A binder for this target has to satisfy a surface that is mostly polar and charged. Arginines, glutamates and glutamines line the helices, greasy patches are few, and the site ends in a short loop. Each buried charge needs a partner, and the few nonpolar spots must be well covered. The target is a YtzC family protein from Robertmurraya, and the binder is a 66-residue minibinder. Structures and outcomes alike were computed, by comparing how a prediction model scored the interfaces; nothing was measured.

Target sequence: MATHQSMINLFERCNAVLRNAETQFNISSRQDHFNDENLDIAMRELEDAYNDVAKMALSANEVQREDLHRMRLQIQQLQNQMTLLDR

Starting binder sequence: MSRRERRIRRRLRNNIADFPSILPDIRRTIRRGGTPTPAALEILRDTLQSFVDFVREAIRELRRAA

Predicted structure:
């Protein structure tokens, strides 16, 4: 069973990962400079966050799973955008 | 196969694998004689739209590479 505190901790980390990934995406999309290393790190953090949300969903109740599904969608949308950026 | 094609393939695999995550919950609700909440339906709608958007761009990129 997912605890209230474990949900809070997970969402805080996921939001931090999302904020960093959005920053690195915006930097890369402007093409002011080319920093593959920071973008790669952000992508790994997104994948880790995605997996952690998926794991939490296994023990979540139905209301918690809705919140987790929304978070997974946010992570996935950014991952999709970042994949297309490297044109 | 190019590096870009591999990344697109990987994202498609992950999107497809993750696509059913909300569907089992919705199917279960309907099976129990309930109605999915507006929030659950919004998640489904947004998930479908995100997948459609990515597939549209993947088609464009794969056609350009051909």
């Amino acid at each position: 069973m997912a605890t209230h505190q474990s949900m809070i901790n997970l969402f805080e980390r996921c939001n931090a990962v999302l904020r960093n990934a959005e920053t690195q995406f915006n930097i890369s999309s402007r093409q002011d400079h080319f920093n593959d290393e920071n973008l790669d790190i952000a992508m790994r953090e997104l994948e880790d966050a995605y997996n952690d949300v998926a794991k939490m969903a296994l023990s979540a109740n139905e209301v918690q799973r809705e919140d987790l599904h929304r978070m997974r969608l946010q992570i996935q949308q950014l991952q999709n955008q970042m994949t297309l950026l490297d044109r | 196969m190019s590096r870009r094609e591999r990344r697109i393939r990987r994202r498609l695999r992950n999107n497809i694998a993750d696509f059913p995550s909300i569907l089992p919950d919705i199917r279960r609700t309907i099976r129990r004689g309930g109605t999915p909440t507006p929030a659950a339906l919004e998640i489904l709608r947004d998930t479908l739209q995100s997948f459609v958007d990515f597939v549209r761009e993947a088609i464009r990129e794969l056609r350009r590479a051909a």

The binder lays two helices on the target. In the starting model, helix 1 ran along the site from binder Arg4, near target Leu84, to binder Asp25, which formed a salt bridge with target Arg65. Helix 2 added binder Ile43 against target Glu66, His69 and Arg70, and binder Phe54 against target Asn80, Thr83 and Leu84. This was the first parent sequence.

## Round 1: Glu42His with Phe54Asn

Both substitutions fell on helix 2, and together they ranked far worse, so the parent sequence stayed. Phe54 had covered target Asn80, Thr83 and Leu84, while Glu42 made only slight contact with target Arg70. The variant's own contacts could not be modelled with confidence. Asparagine is smaller and polar, so lost nonpolar cover is a plausible cause, but the pair leaves each share unknown.

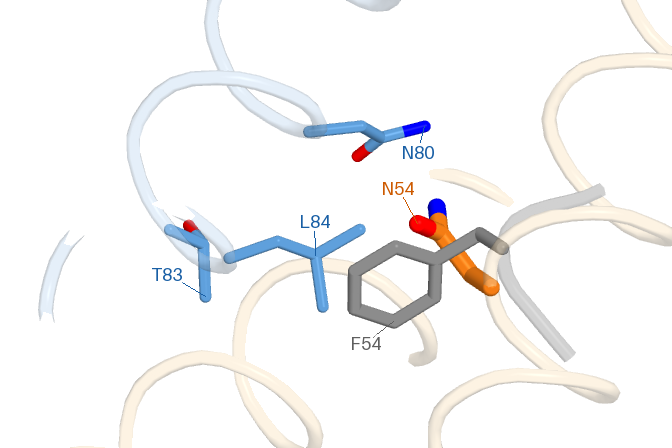
Phe54Asn, with the old side chain gray, the new one orange and target Asn80, Thr83 and Leu84 blue; the variant is laid onto the earlier design's pose. Here and below, any dashes link polar atoms that lie close in one sampled model; a bond that most other predictions lack is treated as absent in the text.

## Round 2: Arg11Leu with Asp46Asn

This pair ranked worse and was not kept. On helix 1, Arg11 had hydrogen-bonded to target Gln79 and Asn80 and lain against Gln79 and Thr83. On helix 2, Asp46 had formed a salt bridge with target Arg70. Leucine cannot hydrogen-bond through its side chain, and asparagine carries no charge, so either change may have cost something. The new contacts were uncertain, and nothing here separates the two.

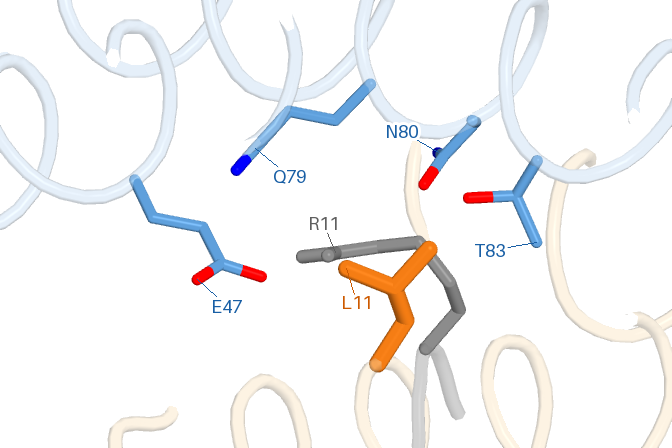
Arg11Leu beside target Glu47, Gln79, Asn80 and Thr83.

## Round 3: Asn15Val with Arg60Gln

The double variant ranked about the same as the parent sequence, which was retained. Asn15, on helix 1, had hydrogen-bonded to target Gln76 and Asn80; Val15 kept no steady contact. Arg60, on helix 2, touched nothing consistently before or after. New contacts from binder Arg4, Arg7 and Ile8 to target Leu85, Met43 and Leu84 may have offset the loss, though others disappeared as well.

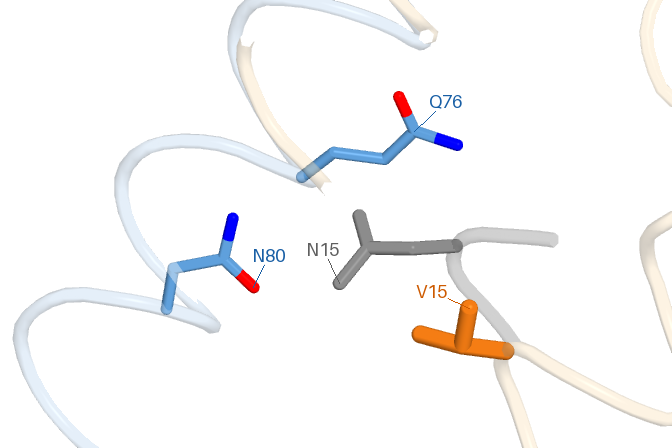
Asn15Val beside target Gln76 and Asn80.

## Round 4: Phe54Val

Tested alone, this helix 2 substitution was predicted to destabilize the complex, and the parent sequence stood. Phe54 had covered target Asn80, Thr83 and Leu84. Valine is also nonpolar but much smaller, which suggests that size matters here as well as greasiness. Its own contacts were not modelled reliably.

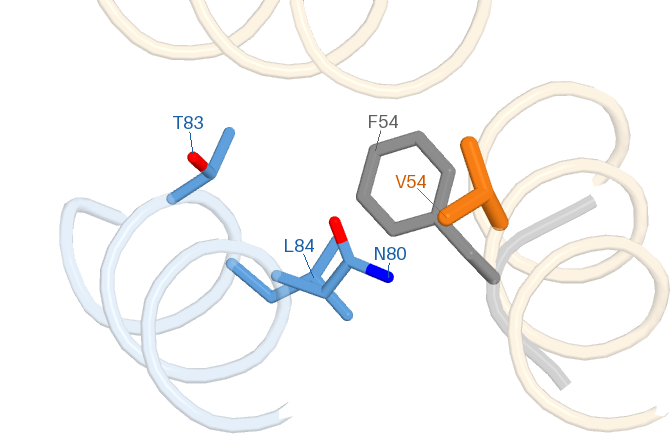
Phe54Val near target Asn80, Thr83 and Leu84, with the variant laid onto the earlier design's pose.

## Round 5: Asp25Arg with Arg32Gln

Far worse was the ranking for this helix 1 pair, and it was dropped. Asp25 had formed a salt bridge with target Arg65 and a hydrogen bond to target His69, while Arg32 only grazed target Glu62. An arginine at position 25 would set positive charge against positive charge at Arg65, a likely source of the loss. The variant's contacts were unclear, however, and Arg32Gln was not tested separately.

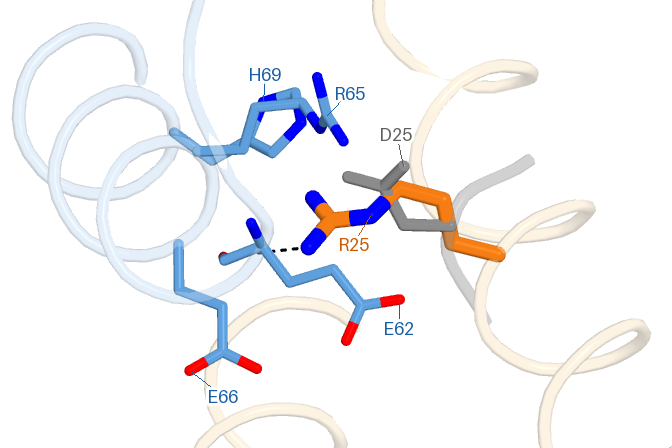
Asp25Arg near target Glu62, Arg65, Glu66 and His69.

## Round 6: Ile43Val with Phe54Ala

These two helix 2 substitutions also ranked far worse, leaving the parent sequence in place. Ile43 had rested on target Glu66, His69 and Arg70, and Phe54 on Asn80, Thr83 and Leu84. Both replacements are smaller, so reduced nonpolar contact is a reasonable inference. Alanine removes far more bulk than valine does, but the pair cannot show how the penalty was divided, and neither new contact was predicted with confidence.

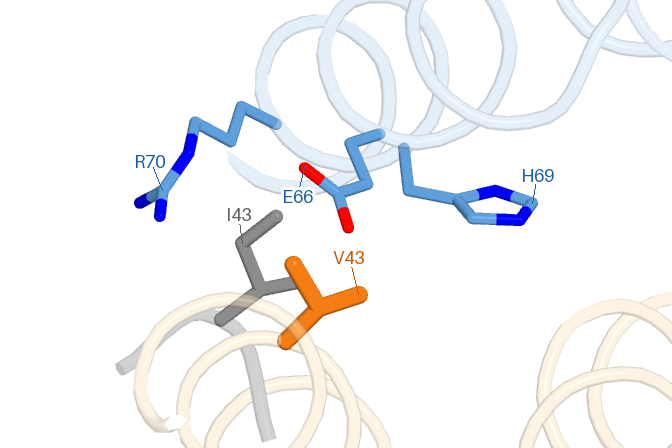
Ile43Val beside target Glu66, His69 and Arg70.

## Round 7: Phe54Ser

On its own, serine at position 54 ranked worse, and the parent sequence was kept. The ring that had covered target Asn80, Thr83 and Leu84 gave way to a small hydroxyl-bearing side chain with no dependable modelled contacts. Serine is too small and too polar to replace that nonpolar surface, which probably explains the result.

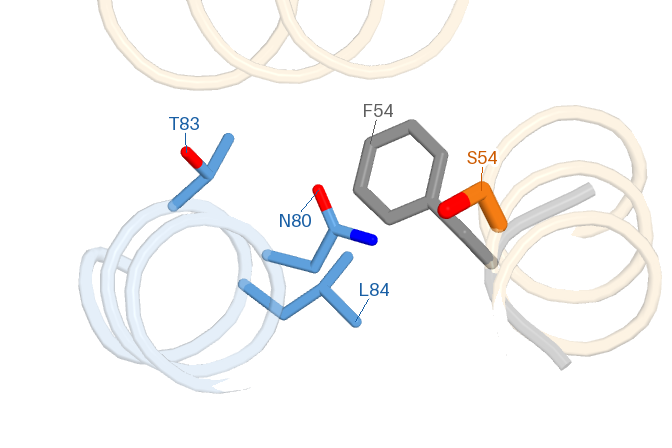
Phe54Ser near target Asn80, Thr83 and Leu84, with the variant laid onto the earlier design's pose.

## Round 8: Arg4His

Here the predicted change was negligible, and the parent sequence was retained. Near the start of helix 1, the Arg4 side chain had hydrogen-bonded to the backbone of target Leu84. His4 instead hydrogen-bonded to the backbone of target Asp86 and lay against Leu84 and Arg87. Both side chains are polar and long enough to engage the loop, which may be why one could stand in for the other.

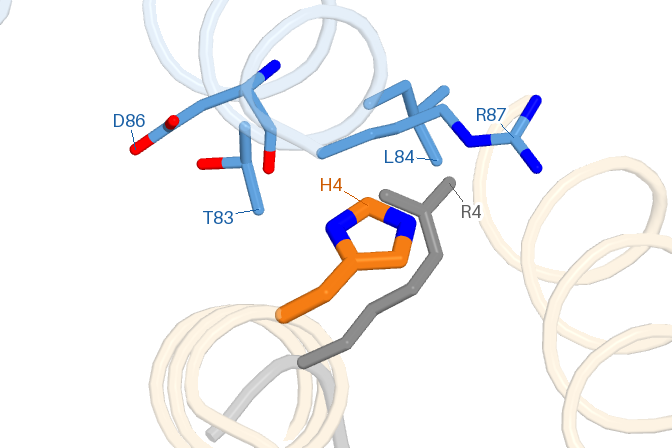
Arg4His beside target Thr83, Leu84, Asp86 and Arg87.

## Round 9: Arg28Glu

Reversing the charge at this helix 1 position left the ranking about the same, so the substitution was not adopted. Arg28 had sat near target Arg65, two positive charges close together. Glu28 removed that clash but formed no steady contact of its own, so it gained no visible partner. The model therefore gives little sign that the original repulsion was costly.

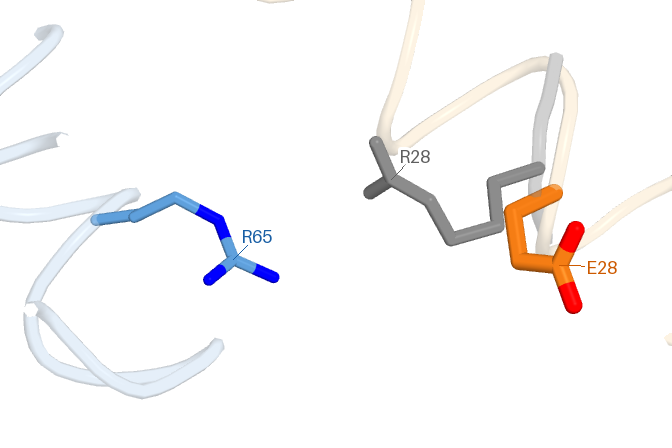
Arg28Glu near target Arg65.

## Round 10: Asn14Arg

This helix 1 substitution ranked better and became the new parent sequence. Asn14 had made only slight contact with target Glu47, Tyr50 and Gln76. Arg14 was modelled in a salt bridge with Glu47. Pairing a positive side chain with a target glutamate is the likely source of the predicted gain.

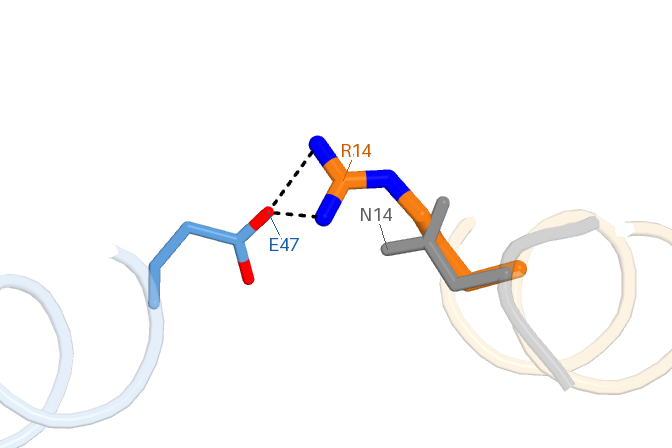
Asn14Arg beside target Glu47.

## Round 11: Arg7Tyr with Phe54Ser

Against the new parent sequence, this pair ranked far worse and was rejected. On helix 1, the Arg7 side chain had hydrogen-bonded to the backbone of target Leu85 and Arg87, although it also sat near Arg87's like charge. On helix 2, Phe54 had covered Asn80, Thr83 and Leu84. Phe54Ser had already ranked worse alone, so it probably contributed; what Arg7Tyr added is unresolved, as the new contacts were uncertain.

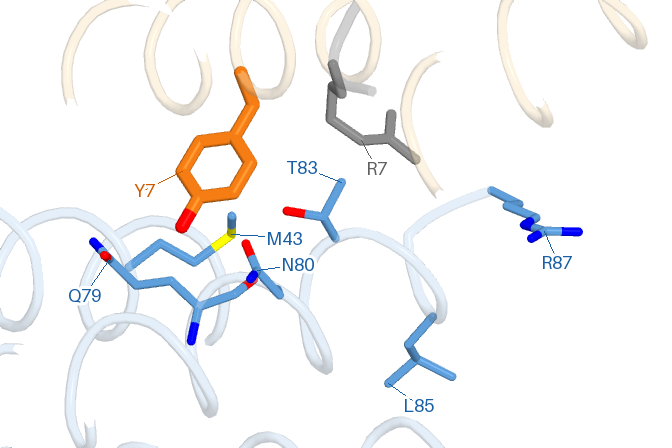
Arg7Tyr near target Met43, Gln79, Asn80, Thr83, Leu85 and Arg87.

## Round 12: Arg3Tyr with Ser21Ile

Neither gain nor loss of note was predicted for this helix 1 pair, and the parent sequence remained. Ser21 had hydrogen-bonded to target Arg72; Ile21 only brushed Tyr50, His69 and Arg72. Arg3 had made slight contact with target Arg87, and Tyr3 made none that lasted. Elsewhere, binder Arg10 gained a salt bridge with target Glu47, which may have helped to balance the lost hydrogen bond.

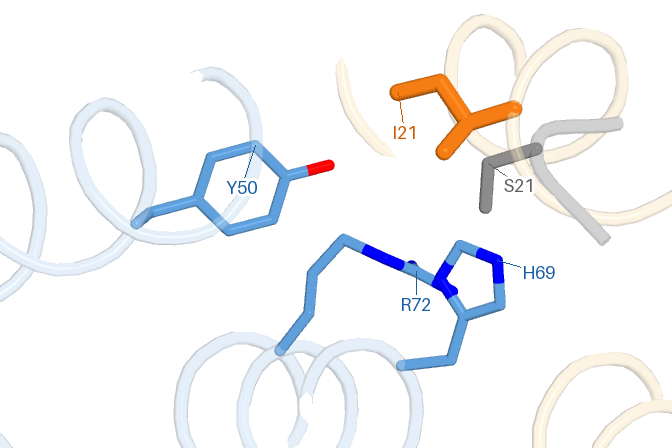
Ser21Ile beside target Tyr50, His69 and Arg72.

## Round 13: Arg28Ala with Glu42Ala

Together these substitutions were predicted to stabilize the complex, and both passed into the parent sequence. Arg28, on helix 1, had again been close to target Arg65; Ala28 made no steady contact. On helix 2, position 42 touched target Arg70 only lightly before and after. Less repulsion at Arg65 might have helped, but Arg28Glu had removed it too without benefit. The contacts do not explain the gain, and neither substitution can claim it.

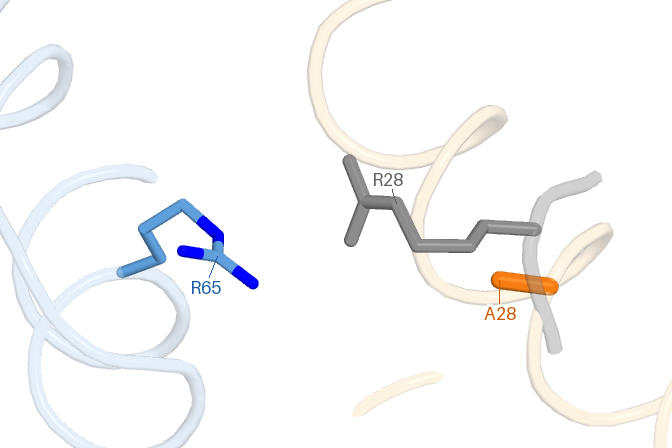
Arg28Ala near target Arg65.

## Round 14: Ser21Asp with Ile22Val

This neighboring pair on helix 1 ranked better and was carried forward as the new parent sequence. Ser21 had made slight contact with target His69 and Arg72, whereas Asp21 formed a salt bridge with Arg72. Position 22 rested on His69 both as isoleucine and as valine. The new charge pair is the likelier contributor, though the two substitutions were not separated.

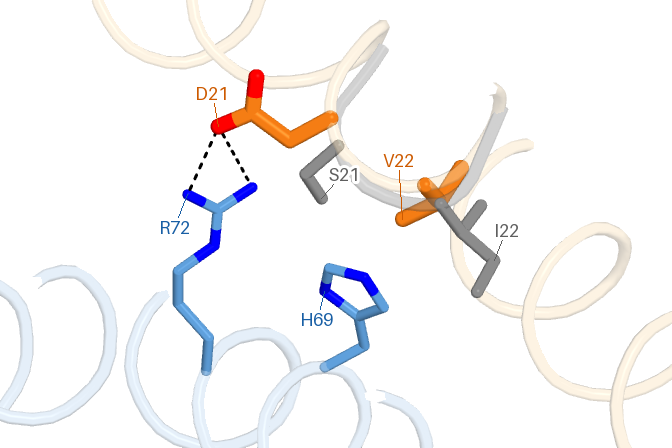
Ser21Asp and Ile22Val beside target His69 and Arg72.

## Round 15: Glu57Trp

Tryptophan at this helix 2 position ranked far worse, and the parent sequence held. Glu57 had lain against target Leu84; Trp57 touched both Thr83 and Leu84. The extra contact came with a loss nearby, as binder Arg4 gave up its hydrogen bonds to the backbone of Leu84 and Leu85. Tryptophan's much greater bulk may have disturbed that arrangement.

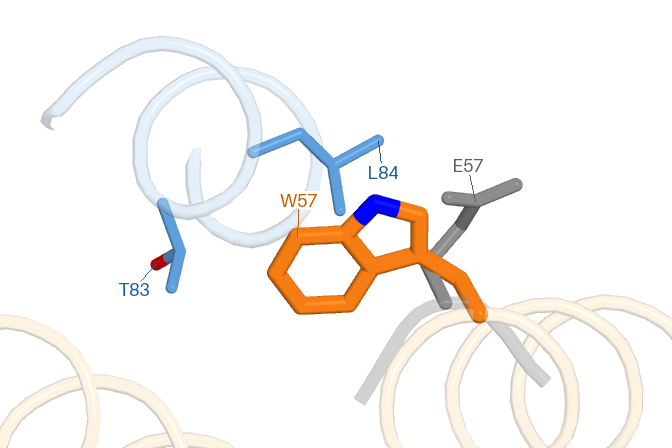
Glu57Trp beside target Thr83 and Leu84.

## Round 16: Phe54Leu

Even leucine at position 54 was predicted to destabilize the complex by a large margin, so the parent sequence was unchanged. Phe54 had covered target Asn80 and Leu84; Leu54 kept Asn80 but lost Leu84. Leucine is greasy but lacks an aromatic ring, and its different shape may explain the poorer cover.

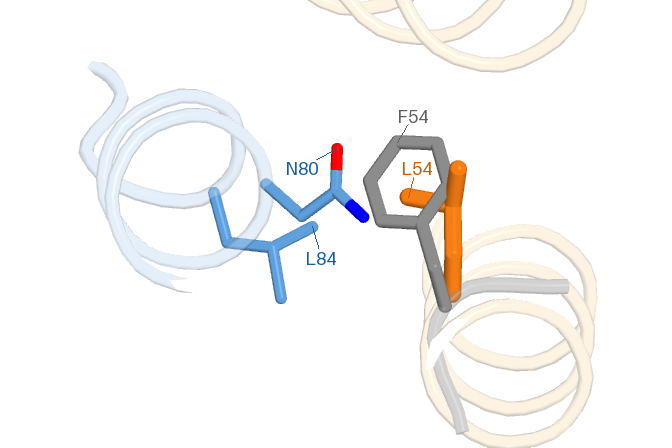
Phe54Leu beside target Asn80 and Leu84.

## Round 17: Arg4Leu

This helix 1 substitution ranked far worse and was discarded. The Arg4 side chain had hydrogen-bonded to the backbone of target Leu84 and Leu85 and lain against Asp86. Leu4 kept only a slight touch on Thr83. A side chain that cannot hydrogen-bond probably could not replace those polar contacts, unlike the histidine tried earlier.

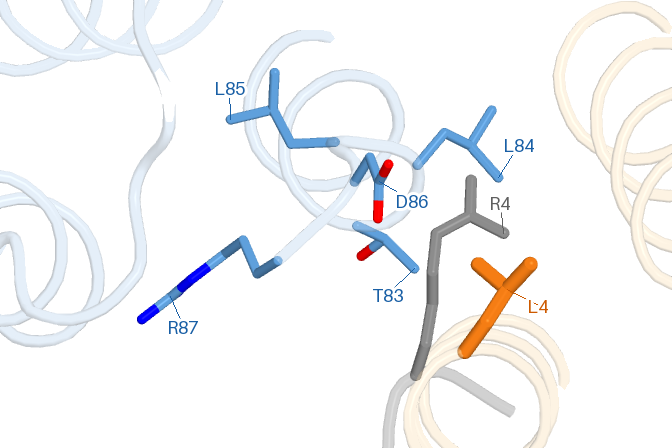
Arg4Leu beside target Thr83, Leu84, Leu85, Asp86 and Arg87.

## Round 18: Arg4His with Ile8Leu

Paired on helix 1, these substitutions ranked level with the parent sequence, which was kept. His4 hydrogen-bonded to the backbone of target Asp86 and lay against Leu84, Asp86 and Arg87, making up for arginine's lost contacts. Ile8 had touched Thr83 and Leu84, while Leu8 kept only Thr83. The similar size and greasiness of isoleucine and leucine may have limited any cost.

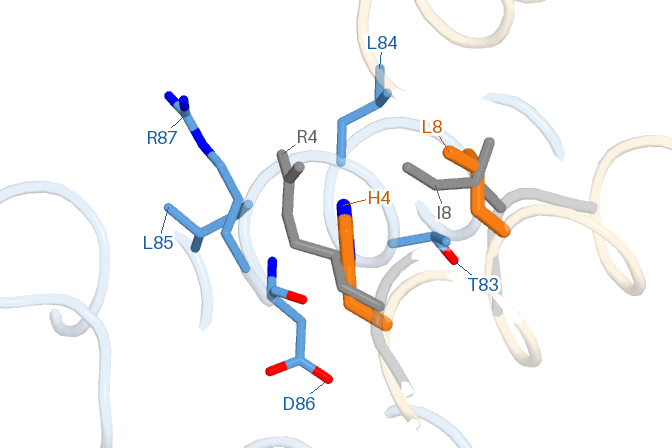
Arg4His and Ile8Leu beside target Thr83, Leu84, Leu85, Asp86 and Arg87.

## The best sequence

The best design was the parent sequence set in round 14. It carried Asn14Arg, Ser21Asp, Ile22Val, Arg28Ala and Glu42Ala, and ranked far better than the starting design.

Best binder sequence: MSRRERRIRRRLRRNIADFPDVLPDIRATIRRGGTPTPAALAILRDTLQSFVDFVREAIRELRRAA

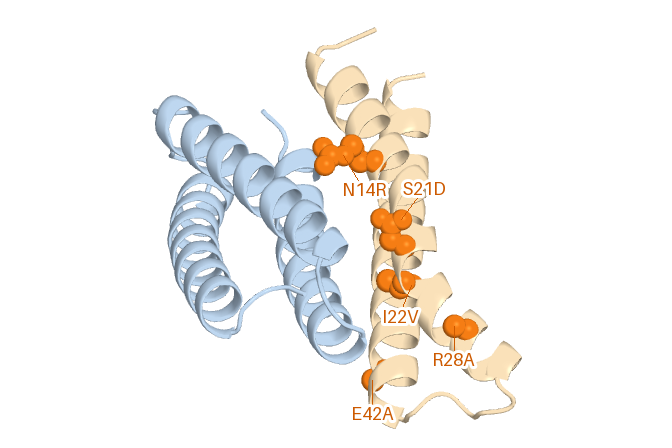
The whole final complex, with the target pale blue, the binder pale orange and the side chains that differ from the start shown as orange spheres.

## What this target wants from a binder

The predictions favored matching charges along helix 1. An arginine at binder position 14 suited target Glu47, the clearest single gain. An aspartate at 21 probably suited target Arg72, and one at 25 probably suited Arg65, though both were tested only in pairs. Near the target's loop, position 4 needed a side chain able to hydrogen-bond to the backbone: arginine and histidine served about equally, and leucine did not.

On helix 2, position 54 called for phenylalanine. Valine, serine and leucine each fell short alone, so neither a small side chain nor a merely greasy one sufficed. Position 57 did not tolerate tryptophan, a warning that added contact is no gain if it disturbs neighbors. Positions 8 and 22 appeared to accept similar nonpolar side chains, and 43 may need its isoleucine, though that rests on one paired test.

What to avoid, then, is a like charge facing Arg65 from position 25, a shrunken or reshaped side chain at 54, and a nonpolar one at 4. Position 28 showed no need for a charge, and the benefit seen with alanine at 28 and 42 together remains unexplained.